Side-chain swaps in a nanobody designed against RecX

The starting design was a 121-residue nanobody modelled against the regulatory protein RecX from a Bacillota bacterium. It sat mainly on one target helix, which it gripped with CDR2, CDR3 and part of its framework. Nothing was measured in a lab, so all the structures and outcomes here are computed predictions.

Target sequence: MTRKQNQKNQKPNNPKERAVRLLSYRNYTSAELRERLEREDYSLDEIESAIGWLEEIGYLNDQTTAELWVDHRNRFRPTGIYGLKRELEQKGVDAEIIDAVINTPEEDYDLALKLAKTRLERLKNLPTQKQYQRTAGLLQRRGFSWDVINKVLGSLFNSSLDTDL

Starting nanobody: QVQLVETGGGSVQAGDSLTLSCAASERFFNAQELGWYRQVPGKEREPVAALHFLLGVINYADSVEGRFTISRDNAKNTMYLRMSSLKPEDTAVYYCAAIFYRGARRSDTYWGQGTQVTVSS

Predicted complex (target, then binder):
Amino acid sequence: MTRKQNQKNQKPNNPKERAVRLLSYRNYTSAELRERLEREDYSLDEIESAIGWLEEIGYLNDQTTAELWVDHRNRFRPTGIYGLKRELEQKGVDAEIIDAVINTPEEDYDLALKLAKTRLERLKNLPTQKQYQRTAGLLQRRGFSWDVINKVLGSLFNSSLDTDL
Amino acid sequence: QVQLVETGGGSVQAGDSLTLSCAASERFFNAQELGWYRQVPGKEREPVAALHFLLGVINYADSVEGRFTISRDNAKNTMYLRMSSLKPEDTAVYYCAAIFYRGARRSDTYWGQGTQVTVSS
């Protein structure tokens, strides 16, 4: 029986209360919330109990949070499958969930095509080779695969037919 | 009933700055996402900037990144878009939006009436 408690800090003794407060500010993945509570010195057993309870009542849902992330990226900053996977992995989302929520190859192609068309409108005064190179660079930086990039560029630079520039 | 009201639009010269305001009712100001969109006639409404409270992120469209800043004043229930280094391509009707999510795949979006921004060269 110890008299020592976390008297000197402002966090609650119960990680469930702390976790609810954190979630009132934003969503967390289970991994992000676990890491945050570990940094605040809650025990592993208390943390896992809190995580399990939050999942049961629907306050934590990695599928929902990952889907919101993908939707947000697709709206504001189109990001290819490799980019999305990396971002969701950094958030600690399970690989099975990642595979279920990222864009299909068809969706990736459509996003990359739309992004490329918009960029090309601003590059019309450049030589065709520079248009190609800059558009490819953009798609690569956004995490699109070379298969998608090549299909998009083939469509746009051979818009009348196909083949290479 | 007025729920979202944009102000601050107008005509300016390229290179100028302009700040848009979106006054919101308390309910709509507490939406899970607040954002700015813009529309050129004949084209779809496109996103400009957002405060995504569920995800804890601020994002900008590529075309405005580094030039525009989204912010809010909780005491006034007002969201802002500070636009600097304006270009003729920024000419559009600007809308604020409040988004409420019903899970990941459904959302209800509420729009203001819009404010015109015109940028001359």
């Amino acid at each position: 029986m110890t008299r020592k408690q976390n008297q000197k800090n402002q966090k609650p003794n119960n990680p469930k209360e702390r976790a609810v407060r954190l979630l009132s500010y934003r969503n967390y993945t289970s991994a992000e919330l676990r890491e945050r509570l570990e940094r605040e010195d809650y025990s592993l057993d208390e943390i896992e109990s809190a995580i399990g309870w939050l999942e049961e009542i629907g306050y934590l849902n990695d599928q929902t949070t990952a889907e919101l992330w993908v939707d947000h990226r697709n709206r504001f900053r189109p990001t290819g499958i490799y980019g999305l996977k990396r971002e969701l992995e950094q958030k600690g989302v399970d690989a099975e969930i990642i595979d279920a929520v990222i864009n299909t190859p068809e969706e990736d192609y459509d996003l990359a095509l739309k992004l490329a068309k918009t960029r090309l409108e601003r590059l019309k005064n450049l030589p065709t080779q520079k248009q190609y190179q800059r558009t490819a660079g953009l798609l690569q930086r956004r995490g699109f695969s070379w298969d998608v990039i090549n299909k998009v560029l083939g469509s746009l630079f051979n818009s009348s037919l196909d083949t290479d520039l | 009933q007025v729920q979202l009201v944009e102000t601050g639009g107008g005509s300016v010269q390229a290179g100028d700055s302009l700040t848009l305001s979106c006054a919101a009712s308390e309910r709509f100001f507490n939406a899970q996402e607040l954002g700015w969109y813009r529309q050129v006639p004949g084209k779809e409404r496109e996103p400009v900037a957002a405060l995504h409270f569920l995800l804890g992120v601020i994002n900008y469209a590529d075309s405005v990144e580094g030039r525009f800043t989204i912010s809010r004043d909780n005491a006034k229930n007002t969201m802002y878009l500070r636009m600097s280094s304006l270009k003729p391509e920024d000419t559009a009707v600007y809308y604020c939006a409040a988004i409420f999510y019903r899970g990941a795949r459904r959302s209800d979006t509420y729009w203001g009436q819009g404010t015109q921004v015109t940028v001359s060269s």

Residues are numbered sequentially along each chain, not by an antibody scheme. In CDR2, the nanobody's Leu54, Leu55, His52 and Val57 covered a patch formed by the target's Leu68, Trp69 and His72, and Leu54 made a backbone-to-backbone hydrogen bond with target Asn27. The nanobody's Pro47, Ala50 and Asn59 surrounded target Phe76, with Asn59 also hydrogen bonding to His72.

Target Arg75 formed a salt bridge with the nanobody's Glu33 and hydrogen bonds with its Tyr37 and Tyr101. In CDR3, Tyr101 also lay against target Leu68, Ala104 rested on Thr64 and Glu67, and Arg105 paired with Glu67. Framework Asp62 paired with the target's Arg77 and Arg142, and framework Glu65 with Arg77. Each new design was built from, and compared with, the best one so far, called the template.

The first design carried R106I in CDR3 and was predicted to strengthen binding. Neither the arginine nor the isoleucine had a steady contact with the target, though the nanobody's Ala104 now also reached target Leu68. Removing a positive charge near target Arg75 may have eased repulsion, or the branched side chain may have helped the loop settle. This design became the template.

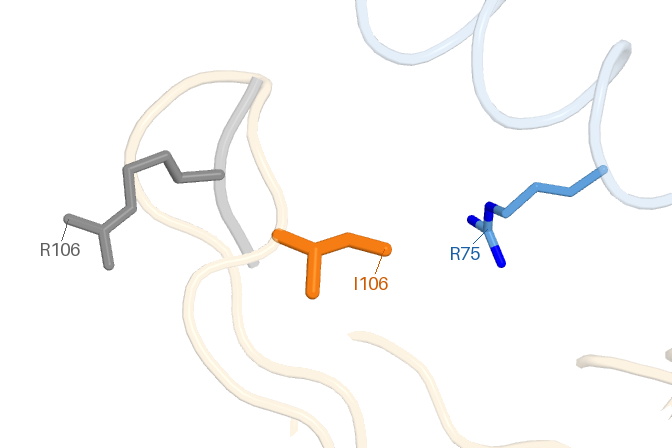
R106I beside target Arg75, with the old side chain in gray, the new one in orange and target residues in blue. In every panel, a dashed line is a polar contact in that particular model; some don't hold up in repeat predictions, and the text doesn't count them.

Y101S, also in CDR3, was predicted to be severely deleterious. The tyrosine had laid its ring against target Leu68 and hydrogen bonded to Arg75, whereas the serine design could not be placed reliably on the target. Serine keeps a hydroxyl but has neither the reach nor the nonpolar surface of tyrosine, so it probably left a gap over Leu68.

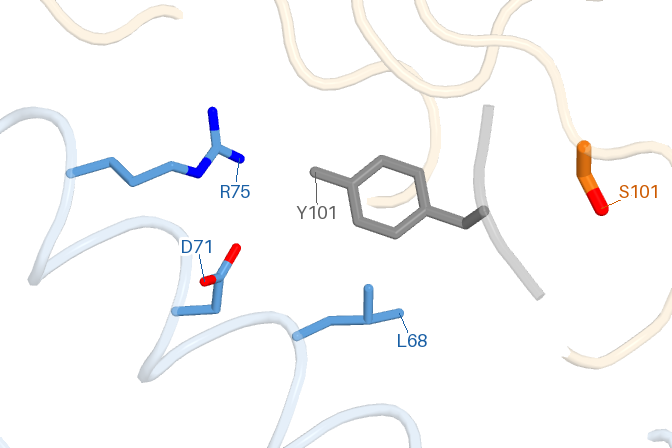
Y101S overlaid on the template's pose, with target Leu68, Asp71 and Arg75.

With G103P, the predicted effect was strongly negative. The nanobody's Gly103 had only grazed target Thr64 and Leu68, and no dependable pose emerged with proline. Such light contacts do not account for so large a loss. Glycine allows backbone angles that proline forbids, so the swap may have distorted the tip of CDR3.

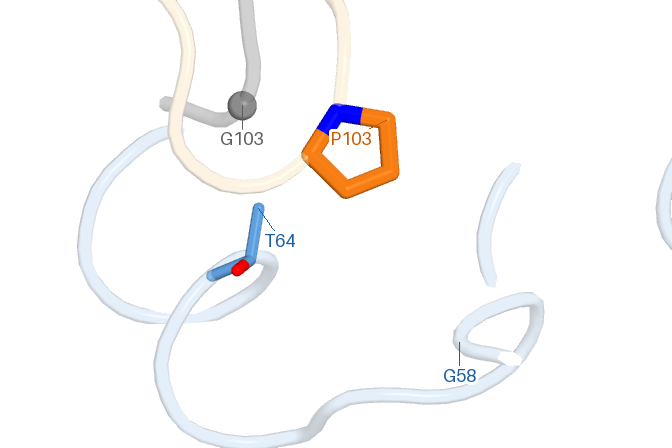
G103P with target Gly58 and Thr64.

Y101F and A104G, made together in CDR3, gave a better predicted binder. Phe101 stayed against target Leu68 but, lacking a hydroxyl, gave up the hydrogen bond to Arg75. Ala104 had rested on the target's Thr64, Glu67 and Leu68, while Gly104 instead made a backbone hydrogen bond to Glu67. The nanobody's Ile106 now lay against Arg75, although His52 and Val57 lost their packing on the target helix.

Removing the alanine methyl may have let the loop backbone approach Glu67, but neither swap was tried alone, so the gain belongs to the pair. The tyrosine's hydrogen bond was evidently dispensable in this setting. Both swaps joined R106I in the new template.

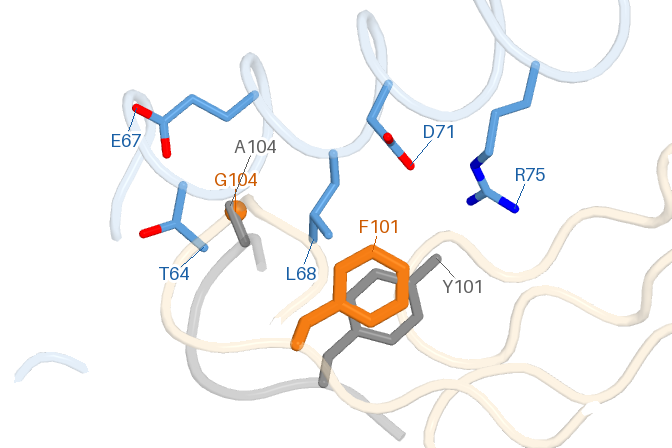
Y101F and A104G with target Thr64, Glu67, Leu68, Asp71 and Arg75.

The next design combined G103L and G104Y and was predicted to weaken binding greatly. In the template, these two CDR3 glycines brushed target Thr64 and Leu68 and supplied the backbone hydrogen bond to Glu67. With leucine and tyrosine, the pose became uncertain. Bulky side chains could have crowded the helix or changed the turn, and either swap might be responsible.

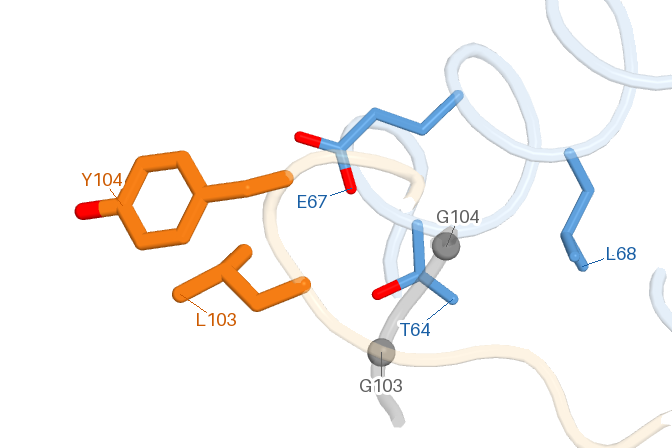
G103L and G104Y overlaid on the template's pose, with target Thr64, Glu67 and Leu68.

A50V in CDR2 with F101I in CDR3 made a much poorer predicted binder. Ala50 had sat against target Phe76 and Phe101 against Leu68, and the new design had no trustworthy placement. Both swaps stayed nonpolar but introduced branching next to the backbone. Valine may have been too large beside Phe76, or isoleucine a poor substitute for a flat ring; the two effects could not be separated.

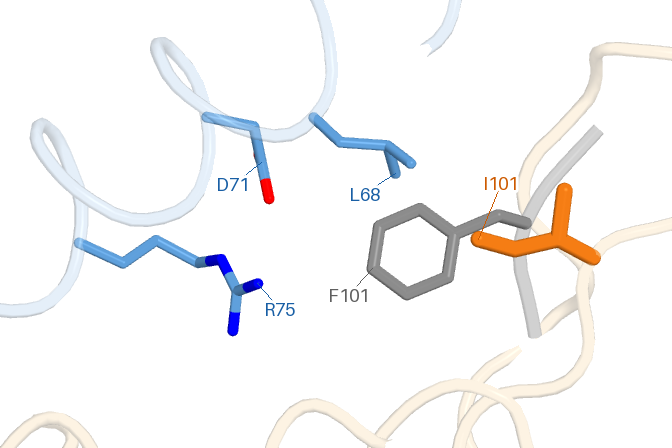
F101I overlaid on the template's pose, with target Leu68, Asp71 and Arg75.

L55Y in CDR2 was predicted to be very harmful. The leucine had nestled among the target's Leu68, Trp69 and His72, but the tyrosine design did not settle into a reliable pose. A long, rigid ring with a polar tip probably could not fit the space that leucine filled, even with aromatic target residues nearby.

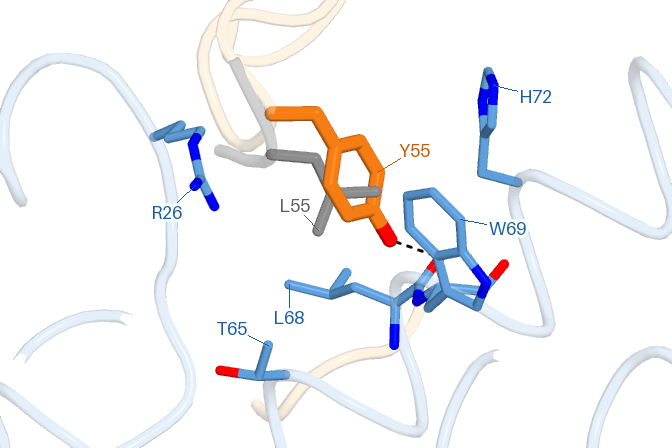
L55Y with target Arg26, Thr65, Leu68, Trp69 and His72.

The CDR3 swap R105K was predicted to be neutral. Although Arg105 had formed a salt bridge with target Glu67 in the starting design, it made only glancing contact in this template, and lysine did the same. Exchanging one long, positive side chain for another at the margin apparently mattered little. The template kept its arginine.

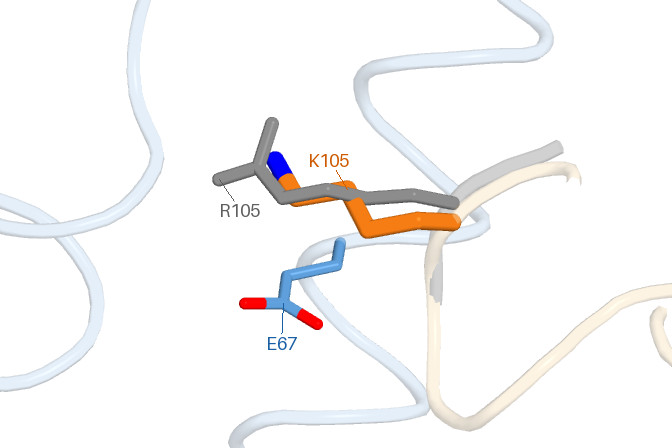
R105K with target Glu67.

For L55I in CDR2, the predicted effect was negative. Isoleucine touched the same target residues as leucine, namely Leu68, Trp69 and His72, and the nanobody's Val57 even regained contact with Trp69. The contacts therefore do not explain the loss. The two side chains are the same size but branch at different carbons, which suggests that this site was sensitive to shape as well as hydrophobicity.

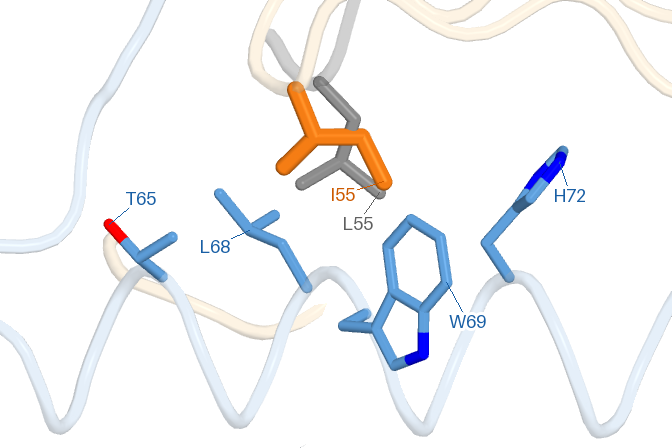
L55I with target Thr65, Leu68, Trp69 and His72.

Pairing L54A in CDR2 with F101W in CDR3 was predicted to weaken binding sharply. Ala54 kept the backbone hydrogen bond to target Asn27 but no longer reached Leu68, while Trp101 lay on Leu68 as phenylalanine had. Renewed contacts from the nanobody's His52 to target His72, and from Val57 to Trp69, did not compensate. Less cover over Leu68 is a plausible cause, though the larger tryptophan may have contributed too.

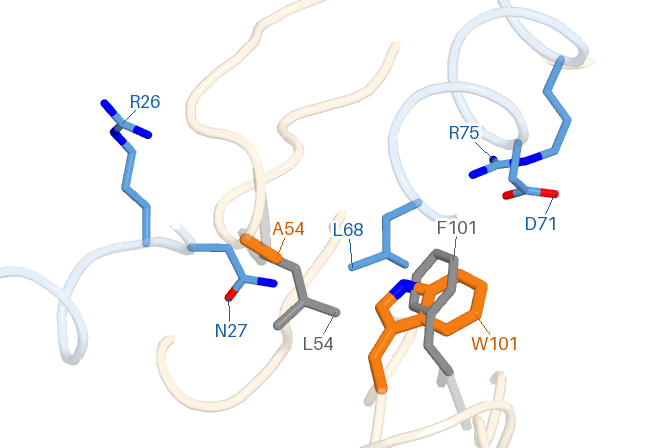
L54A and F101W with target Arg26, Asn27, Leu68, Asp71 and Arg75.

F100N in CDR3 was predicted to be harmless, with no clear gain either. Neither phenylalanine nor asparagine made a lasting contact with the target, which probably explains why so large a chemical change passed unnoticed right beside the nanobody's Phe101. The swap was not carried forward.

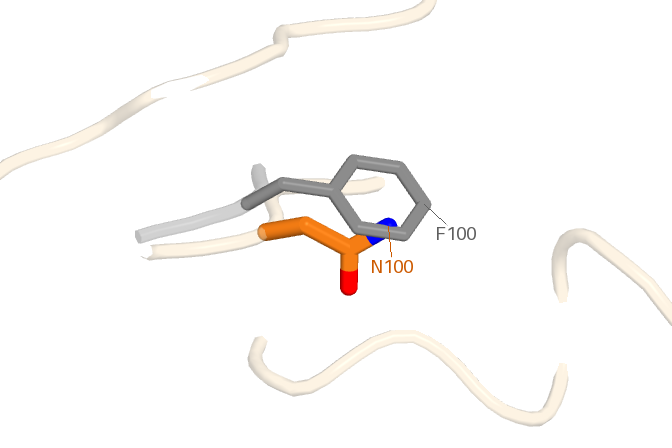
F100N, with no target residue close enough to be drawn.

G104R in CDR3 produced a far poorer predicted binder. In place of the glycine's backbone hydrogen bond, arginine lay against target Glu67 and formed a salt bridge with it. Elsewhere, the nanobody's Tyr37 lost its hydrogen bond to target Arg75. The charges were complementary, but making room for a long side chain may have shifted the nanobody at a cost greater than the salt bridge repaid.

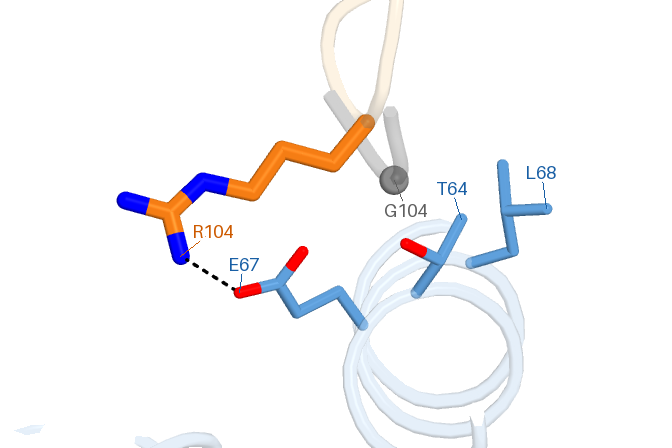
G104R with target Thr64, Glu67 and Leu68.

G56E in CDR2 was predicted to be strongly deleterious. Glycine had just skimmed target Arg26, and glutamate pressed against it without forming a salt bridge. Over in CDR3, Gly104 lost its hydrogen bond to target Glu67. Adding a side chain may have altered the CDR2 turn or tilted the nanobody, with consequences across the interface.

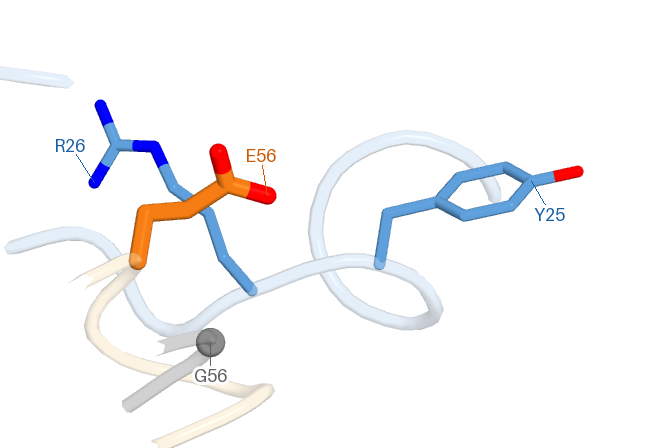
G56E with target Tyr25 and Arg26.

When L55P in CDR2 was combined with G104S in CDR3, the predicted effect was heavily negative. Leu55 had filled the site at target Leu68, Trp69 and His72, and Gly104 had bonded to Glu67; with both replaced, no convincing pose was found. Proline shortens the side chain and constrains the backbone, which could have been enough, so this design says little about serine alone.

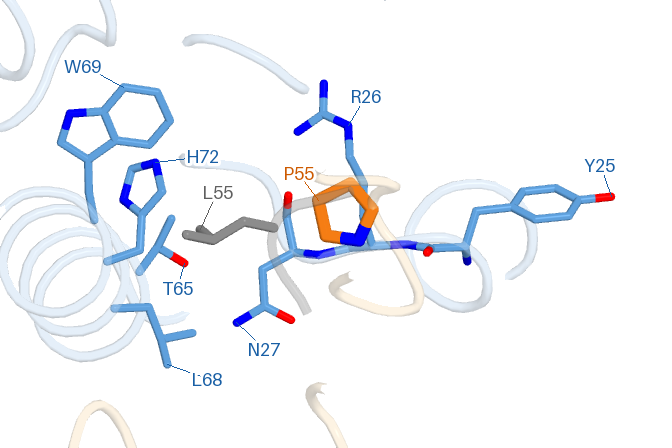
L55P overlaid on the template's pose, with nearby target residues including Leu68, Trp69 and His72.

F53T together with L55I, both in CDR2, was predicted to be highly harmful. Phe53 had only lightly touched target Tyr25 and Arg26, while Leu55 lay on the helix, and the altered loop left the pose unresolved. Because L55I alone had cost less, F53T appeared to add damage, at least in this combination. The phenylalanine may have supported the loop's shape more than its sparse contacts suggested.

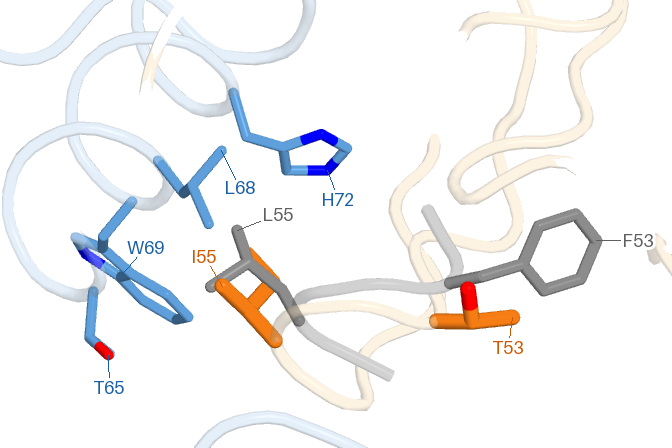
F53T and L55I with target Thr65, Leu68, Trp69 and His72.

The CDR2 swap L54F was predicted to weaken binding substantially. Phenylalanine kept the backbone hydrogen bond to target Asn27 and the contact with Leu68, and added packing against Asn27. The nanobody's Tyr37, His52 and Val57 also gained contacts, with target Phe76, His72 and Trp69 respectively, but Gly104 lost its hydrogen bond to Glu67. The larger ring may have nudged the nanobody into a fit that touched more of the target yet suited CDR3 less.

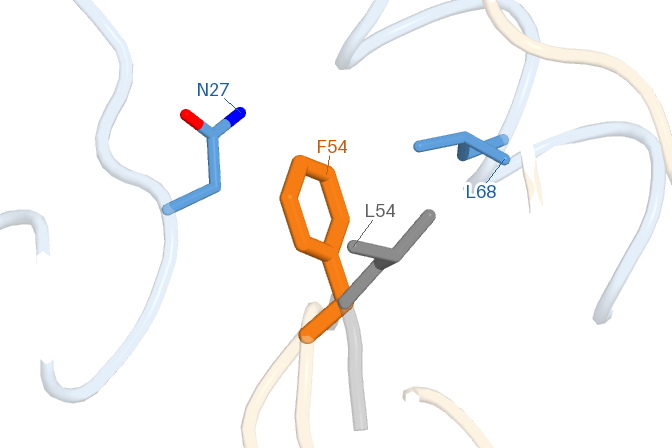
L54F with target Asn27 and Leu68.

G104D in CDR3 was predicted to be severely deleterious. Aspartate lay against target Glu67 and Leu68, replacing the backbone hydrogen bond with two negative charges close together. The nanobody's His52 and Asn59 regained packing on target His72, to no avail. Repulsion probably contributed, but arginine had also fared badly here, so lack of room is the explanation that fits both.

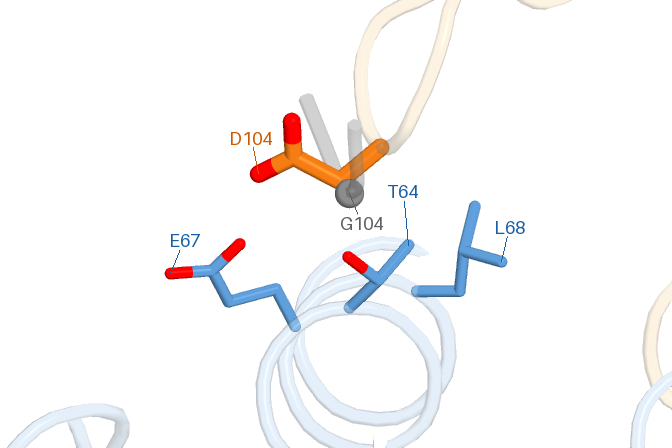
G104D with target Thr64, Glu67 and Leu68.

The best design overall carried Y101F, A104G and R106I, all in CDR3. It was a far better predicted binder than the starting nanobody, and its interface was modelled with confidence.

Final nanobody: QVQLVETGGGSVQAGDSLTLSCAASERFFNAQELGWYRQVPGKEREPVAALHFLLGVINYADSVEGRFTISRDNAKNTMYLRMSSLKPEDTAVYYCAAIFFRGGRISDTYWGQGTQVTVSS

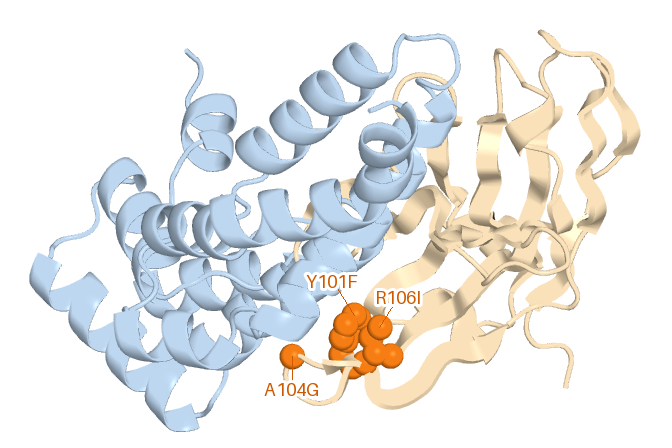
The whole final complex, with the target in pale blue, the nanobody in pale orange and the side chains that differ from the start as orange spheres.

Against this target, the predictions favor closely fitted nonpolar cover around Leu68. On the nanobody, that means leucine at position 55 against target Leu68, Trp69 and His72, leucine at 54 with its backbone bonded to Asn27, and a six-membered aromatic ring at 101. They favor glycine at 104, where the backbone can reach target Glu67, and isoleucine over arginine at 106, beside Arg75. Positions 100 and 105 each tolerated the one swap tried.

The rest of the final interface came from residues never varied on their own. The nanobody's Glu33 and Tyr37 held target Arg75, while Pro47, Ala50 and Asn59 lay against Phe76. Framework Glu44 and Asp62 supplied negative charges for the target's Lys114 and Arg142.

The predictions argue against larger rings at nanobody positions 54 and 55, isoleucine at 55, serine at 101, and bulky or charged side chains at 104. They also favor keeping Gly56, Gly103 and probably Phe53, although these hardly touched the target. Extra contacts, even a new salt bridge, did not ensure a better predicted binder when they came at the expense of the existing fit.